# Designing a minibinder against a Serratia Tsi6 domain-containing protein

The target is a Tsi6 domain-containing protein from Serratia.

Target sequence: MHKSTIYYLNEALLILKQRRTKLPNLPLYQSAINQIEYVKSILEGKENDKSKLHTMTLGAYASKEFDTTDPELAKHLSNVNYIVSQMASGLKVILPHEQDMEHINRQKRYKKK

Starting binder: PSPRTRRLEARIVRRLAREFPEYPDPDELLAEVRALVIFNGSTLREAGRELSRRFRARRRARRRAA

In silico complex, binder last:
Amino acid sequence: MHKSTIYYLNEALLILKQRRTKLPNLPLYQSAINQIEYVKSILEGKENDKSKLHTMTLGAYASKEFDTTDPELAKHLSNVNYIVSQMASGLKVILPHEQDMEHINRQKRYKKK
Amino acid sequence: PSPRTRRLEARIVRRLAREFPEYPDPDELLAEVRALVIFNGSTLREAGRELSRRFRARRRARRRAA
């Protein structure tokens, strides 16, 4: 079935909340949760101020904090960051699972019979 | 932000950079401080303390992995 923008946000929230249960005194998990909830509020039309998209740090969490210590969480945060960076730039969002199809479609266009 | 806020941010970033020389990008430190203030409601000083705690934990994890 199809994955949506909300799917990626909810998957990251689920694992973050599981990790927070084990380390509740680490504000890093809560910061990531709050950042993703902000993105959800934008998508739901409840938040009009998009300026905080430019102050988000999910990419740094994925690449510098969790890359080796929690690869599962790092992957989820990387997927969310891929979405958020496009939103912050005003782009049409290409979802993480759609990247391979976009590359295939470009190959077809360049390699015509 | 106000000039007073910017001075406190700069002070916190300089302290973090001095304490954690393995984290040399002051713009990234500033972004992390601001994210804690914006998204967690932390004061600037609380954000500084949290980043110090986080970086000490990262330092410990790297020693165990080595």

All structures and binding effects described here are computed predictions, not measurements.

## Step 1: N40Q

Relative to the starting design, N40Q is predicted to bind worse. The swap lengthens an amide side chain in the binder's second helix by one carbon. Neither version settles into a reliable position on the target, so contacts cannot explain the drop. Asn40 stays.

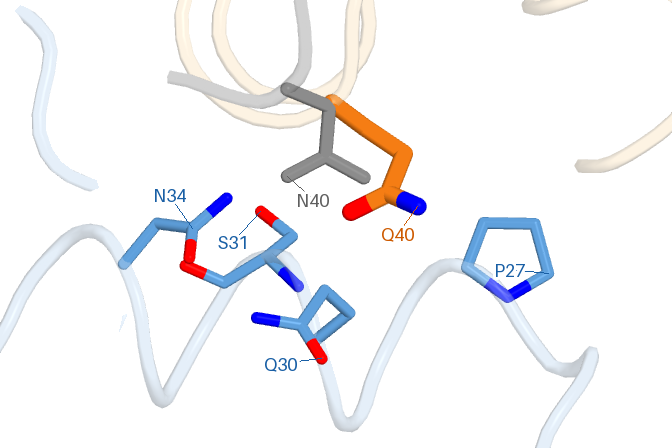
N40Q near target Pro27, Gln30, Ser31 and Asn34, with the old side chain gray, the new one orange and target residues blue. Each close-up shows one of several predicted models, with close polar atoms joined by dashes; the text counts only contacts that most of the models share.

## Step 2: L36P and F39L

With L36P and F39L, the predicted bond with the target is weaker than in the starting design. Again neither complex is well defined. Proline could disrupt the binder's second helix, and leucine offers less surface than phenylalanine, but we cannot separate the two effects. Both swaps are dropped.

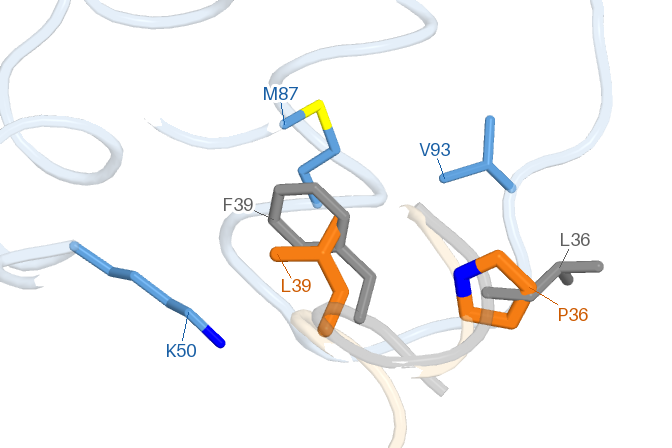
L36P and F39L, with the old binder laid onto the new pose, near target Lys50, Met87 and Val93.

## Step 3: A61F

What A61F does in the model is leave binding about as it was. It puts an aromatic ring near the end of the binder's third helix, but the placement on the target remains too uncertain to assign it a partner. We keep the starting design.

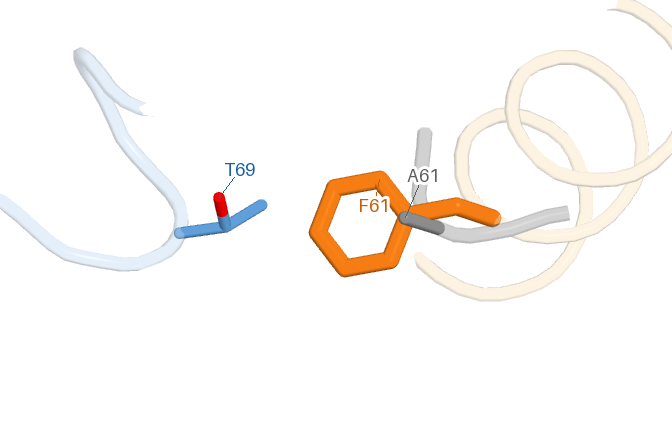
A61F shown with target Thr69.

## Step 4: Y23R

In this binder, Y23R is predicted to boost binding. Position 23 lies in the loop before the second helix. With tyrosine there, the binder has no dependable pose; with arginine it has one, including a salt bridge from Arg23 to target Glu65. A long, positive side chain suits that carboxylate, and the pairing plausibly helps fix the binder's orientation. This becomes the best design so far.

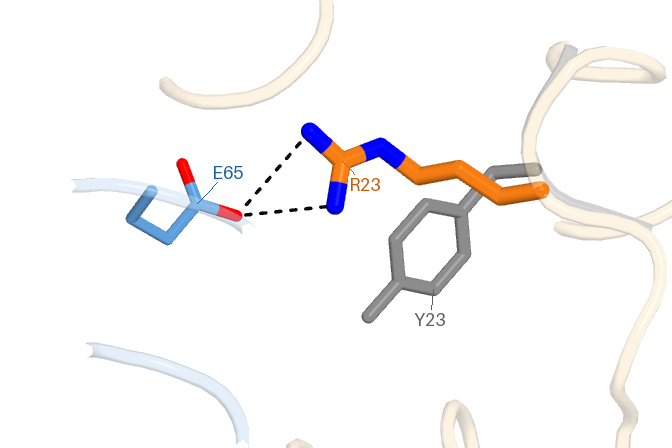
Y23R shown with target Glu65.

## Step 5: F39M

With F39M present, the binder's hold on the target is expected to loosen greatly. Phe39, in the binder's second helix, nestles against target Asn34, Gln35, Tyr38, Lys52 and Met56, and makes a backbone hydrogen bond to Asn34. With methionine, the pose becomes uncertain. Methionine is hydrophobic too, so the site seems to need something more, perhaps a broad, rigid ring. Phe39 stays.

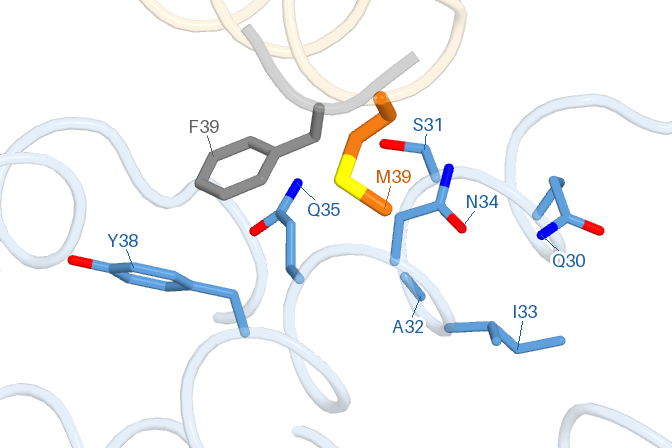
F39M, with the variant laid onto the earlier design's pose, amid target residues 30 to 35 and Tyr38.

## Step 6: E28L and L36F

Relative to the best design so far, the E28L and L36F variant is predicted to bind far worse. In the binder's second helix, Glu28 forms a salt bridge with target Lys64, while Leu36 only grazes target Ser31. The variant has no well-defined pose. Losing a polar group at 28 or adding bulk at 36 could be responsible, and neither swap is kept.

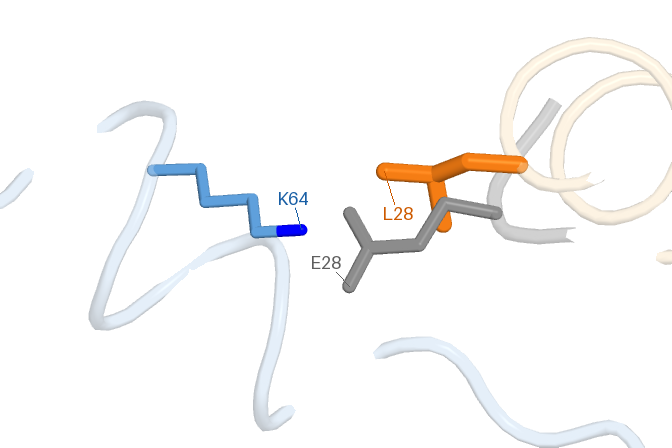
E28L shown with target Lys64.

## Step 7: I38Y

In the I38Y variant, the modelled bond with the target is weaker than in the best design so far. The binder's Ile38, in the second helix, rests against target Lys52 and Thr55, whose side-chain carbons suit a compact hydrophobic partner. Tyrosine leaves the binder without a reliable placement, possibly because its longer, flatter shape fits poorly. Ile38 stays.

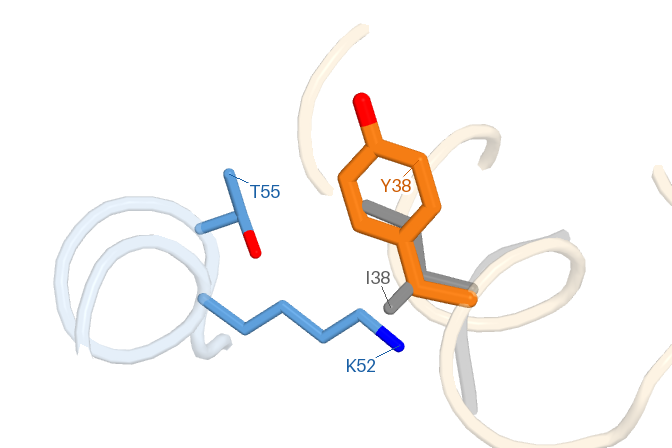
I38Y shown with target Lys52 and Thr55.

## Step 8: E28K and A31F

What E28K and A31F do together is sharply reduce predicted binding. Lysine puts a positive charge where the binder's Glu28 pairs with target Lys64. A turn along the helix, phenylalanine replaces the small Ala31, which brushes target Thr55 and Thr57. Repulsion, crowding or both might explain why the pose dissolves, and we discard the pair.

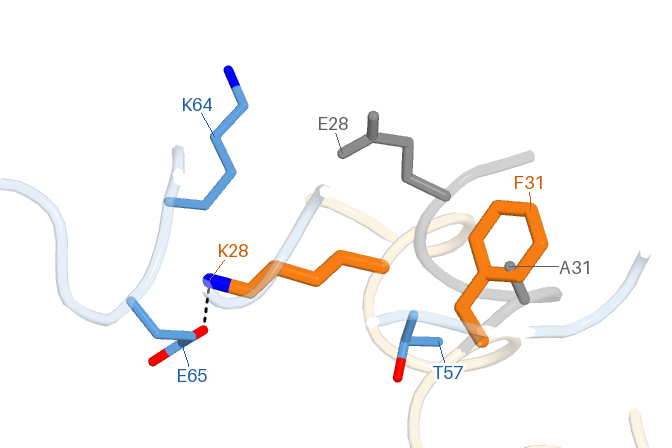
E28K and A31F shown with target Thr57, Lys64 and Glu65.

## Step 9: I38P

In this binder, I38P is predicted to reduce binding severely. The packing of Ile38 against target Lys52 and Thr55 gives way to an uncertain pose. Proline also lacks the amide hydrogen that a helix uses, so it may distort the binder's backbone right beside Phe39. That would explain why it fares worse than tyrosine. Ile38 stays.

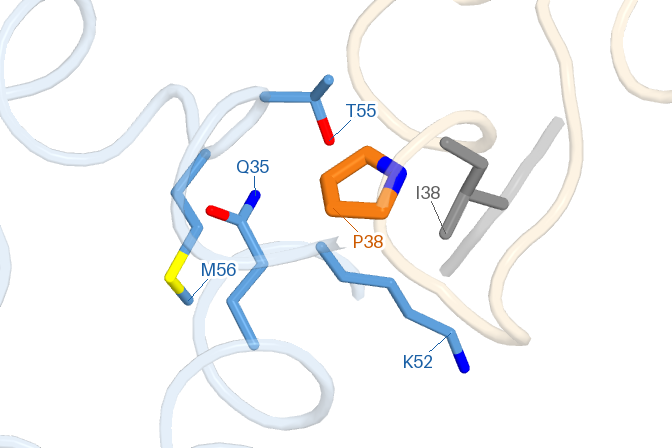
I38P shown with target Gln35, Lys52, Thr55 and Met56.

## Step 10: F39L

With F39L present, this time without L36P, the binder's hold is expected to loosen drastically. The complex is no longer well defined. Leucine is hydrophobic and comfortable in a helix, but it presumably cannot span the target patch around Tyr38 and Met56 as the ring does. Phe39 stays.

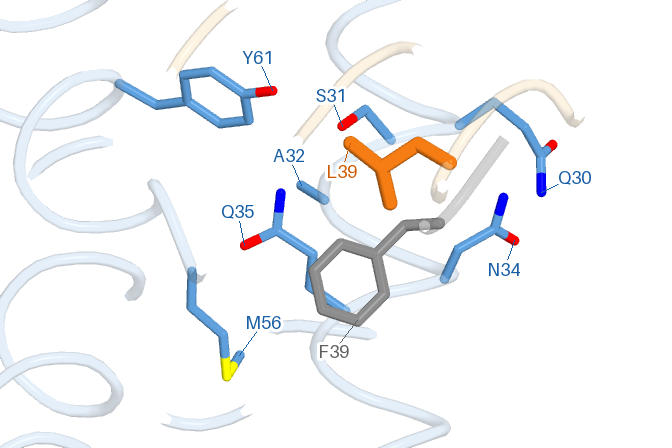
F39L, with the variant laid onto the earlier design's pose, near target residues including Asn34, Gln35, Met56 and Tyr61.

## Step 11: F39N

Relative to the best design so far, F39N is expected to bind much worse. Asparagine could in principle hydrogen-bond to target Asn34 or Gln35, yet no dependable pose emerges. A short, polar group seems a poor substitute for the ring's packing surface, and the swap is dropped.

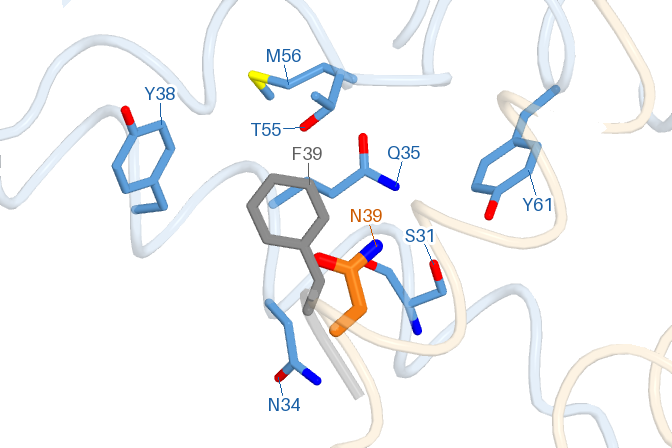
F39N, with the variant laid onto the earlier design's pose, near target residues including Asn34, Gln35, Tyr38 and Met56.

## Step 12: E28Q

In the E28Q variant, the predicted bond is about as strong as in the best design so far. The binder's neutral Gln28 gives up the salt bridge to target Lys64 and leans on target Ala60 instead. The bridge between binder Arg54 and target Glu65 also disappears. These pairings look dispensable here, perhaps because exposed charges are already well satisfied by water. With nothing gained, Glu28 stays.

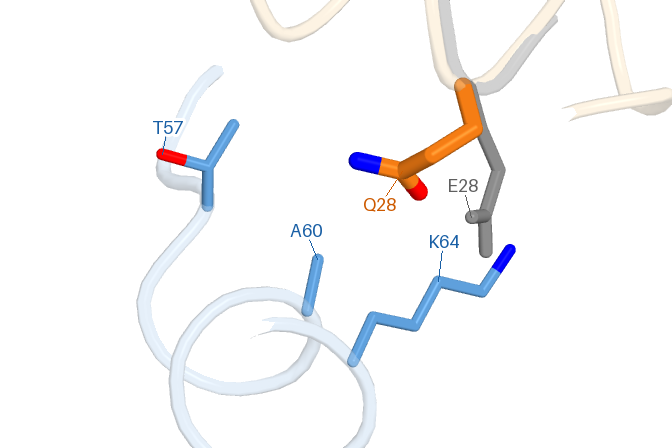
E28Q shown with target Thr57, Ala60 and Lys64.

## Step 13: F39Q

What F39Q does in the model is cut binding heavily. Glutamine reaches farther than asparagine, but the binder again loses its defined seat on the target's Asn34 to Met56 patch. Polar and aliphatic replacements alike fare badly, which points to the ring's size and shape. Phe39 stays.

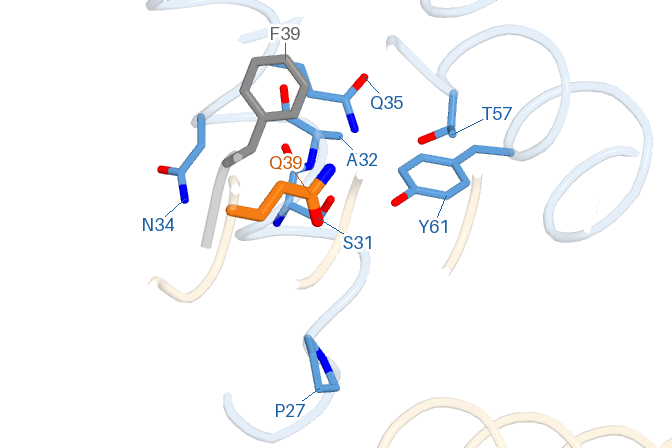
F39Q, with the variant laid onto the earlier design's pose, near target residues including Ser31, Asn34, Gln35 and Tyr61.

## Step 14: E28D

In this binder, E28D does not appreciably alter predicted binding. Aspartate is a carbon shorter than glutamate but still forms the salt bridge with target Lys64, whose flexible side chain can presumably adjust. The binder's position 28 thus tolerates either acid or a neutral amide. We keep Glu28.

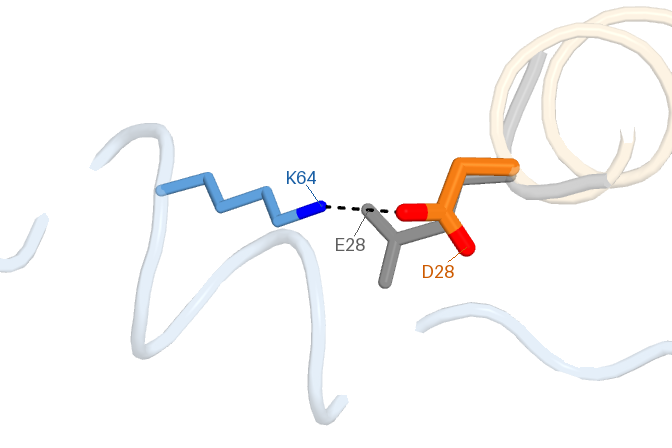
E28D shown with target Lys64.

## Step 15: I38L and F55Y

With I38L and F55Y present, the binder's hold is expected to loosen. Leucine shifts the branch point of the side chain lying against target Lys52 and Thr55. Tyrosine adds a hydroxyl to the binder's Phe55, a third-helix residue in faint contact with target Glu65. Both changes are modest, yet the pose becomes unreliable. We cannot tell which matters, and neither is kept.

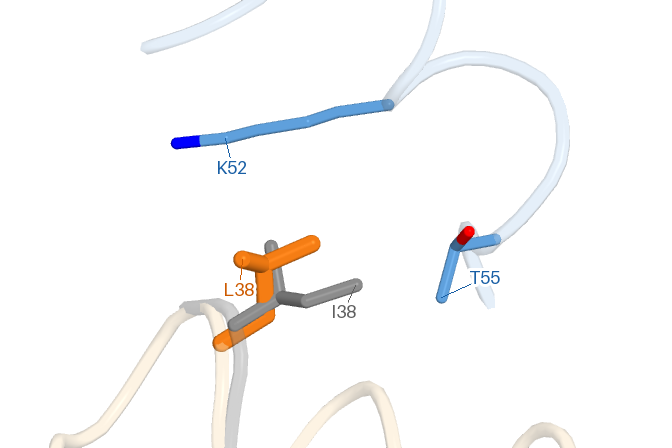
I38L shown with target Lys52 and Thr55.

## Step 16: S52F and R58K

Relative to the best design so far, the S52F and R58K variant is predicted to bind better. Both swaps are in the binder's third helix, where neither serine nor phenylalanine at 52 keeps steady contact with the target. Arg58 only skims target Lys64, Glu65, Thr68 and Thr69. Lys58 lies against Glu65, hydrogen-bonds to its backbone and forms a salt bridge with target Asp67. The binder's Glu28 also gains packing against target Lys64.

The compact amine may fit this acidic stretch better than arginine's broad tip, but Phe52 could be helping indirectly, so the credit is unresolved. Both swaps are carried forward.

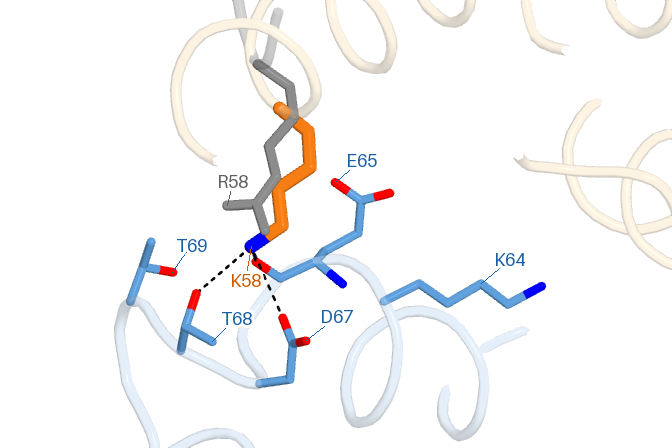
R58K shown with target Lys64, Glu65, Asp67, Thr68 and Thr69.

## Step 17: R54H

In the R54H variant, the modelled bond is far stronger than in the best design so far. Arg54, in the binder's third helix, lies against target Leu28 and Glu65 and forms a salt bridge with the latter. His54 trades that bridge for a hydrogen bond to Glu65 and packs against both Leu26 and Leu28. Its ring suits such a mixed surface, with a flat face for the leucines and a nitrogen for the carboxylate.

Other contacts shift as well. Binder Glu32 now touches target Glu65, Leu36 meets target Pro27, and Asn40 hydrogen-bonds to the Pro27 backbone, while Lys58 loses its bridge to target Asp67. I infer that the shorter side chain lets the binder sit more snugly. His54 is carried forward.

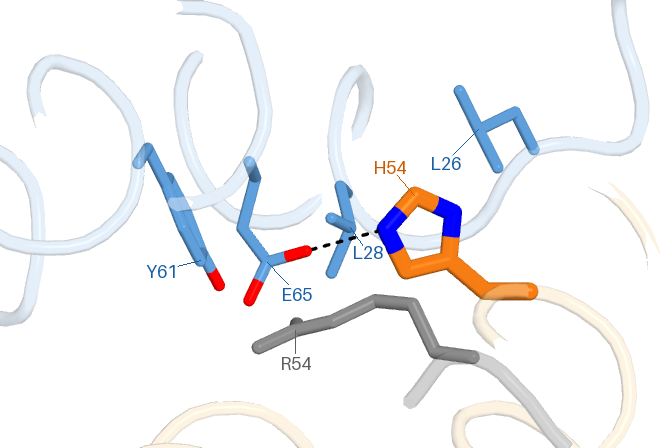
R54H shown with target Leu26, Leu28, Tyr61 and Glu65.

## Step 18: E50A

What E50A does is leave predicted binding essentially unchanged. Glu50, in the binder's third helix, rests against target Pro27, and alanine keeps that contact, so the carboxylate appears unnecessary. Binder His54 gains some packing against target Glu65 without a net benefit. Glu50 stays.

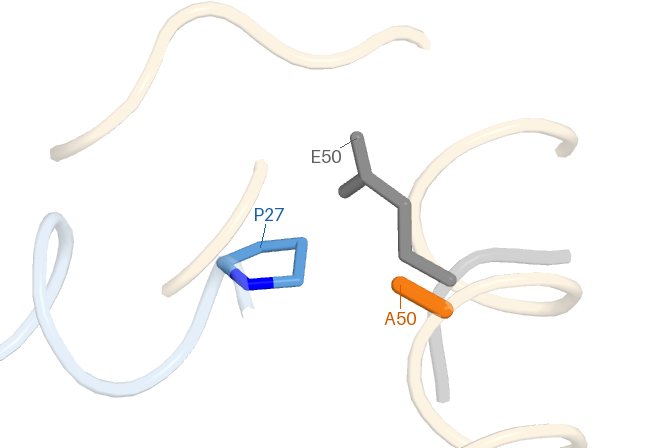
E50A shown with target Pro27.

## Step 19: E50K

In this binder, E50K is predicted to reduce binding. Lysine still lies against target Pro27, so the contacts do not explain the loss. Since alanine is tolerated, the added positive charge may be the problem, perhaps through repulsion within the binder's arginine-rich helix. Glu50 stays.

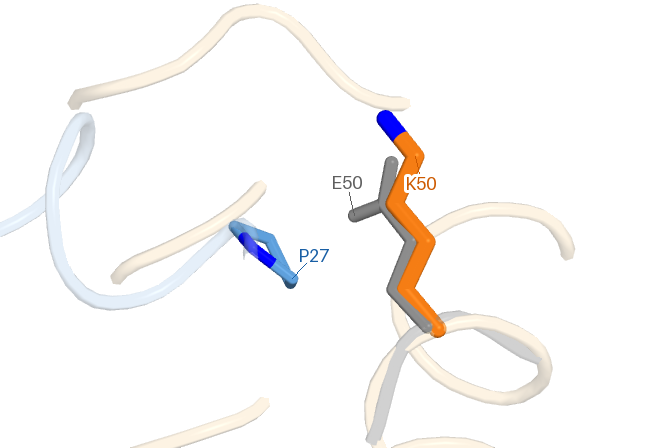
E50K shown with target Pro27.

## The best design

The best design overall comes from step 17 and carries Y23R, S52F, R54H and R58K. It is predicted to bind far better than the starting design, with a confidently modelled interface.

Final binder: PSPRTRRLEARIVRRLAREFPERPDPDELLAEVRALVIFNGSTLREAGRELFRHFRAKRRARRRAA

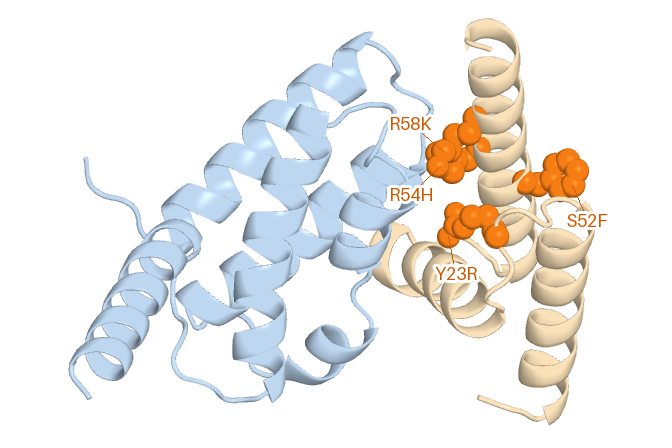
The final complex, with the target pale blue, the binder pale orange and side chains that differ from the start as orange spheres.

## What this target wants from a binder

The predictions favor an aromatic anchor on the binder's second helix: Phe39, set among target Asn34, Gln35, Tyr38, Lys52 and Met56. Beside it, compact, hydrophobic Ile38 covers target Lys52 and Thr55. In the final model, binder Asn40 hydrogen-bonds to target Asn34 and the backbones of Pro27 and Ser31, while binder Ala35 and Leu36 rest on target Thr57 and Pro27, respectively.

They also favor positive charges and hydrogen-bond donors around target Glu65. The binder's Arg23 and Lys58 both form salt bridges with it in the final model, although Lys58 is only ever tested alongside Phe52. At binder position 54, histidine is strongly preferred to arginine, apparently because it serves both Glu65 and the target's Leu26 and Leu28. Binder Glu32 sits close to Glu65 despite their like charges, and no step tests it.

There is more latitude at binder position 28, which accepts glutamate, aspartate or glutamine near target Lys64, and at 50, which accepts glutamate or alanine against target Pro27. The predictions argue against aliphatic or amide side chains at binder position 39, tyrosine or proline at 38, and lysine at 50.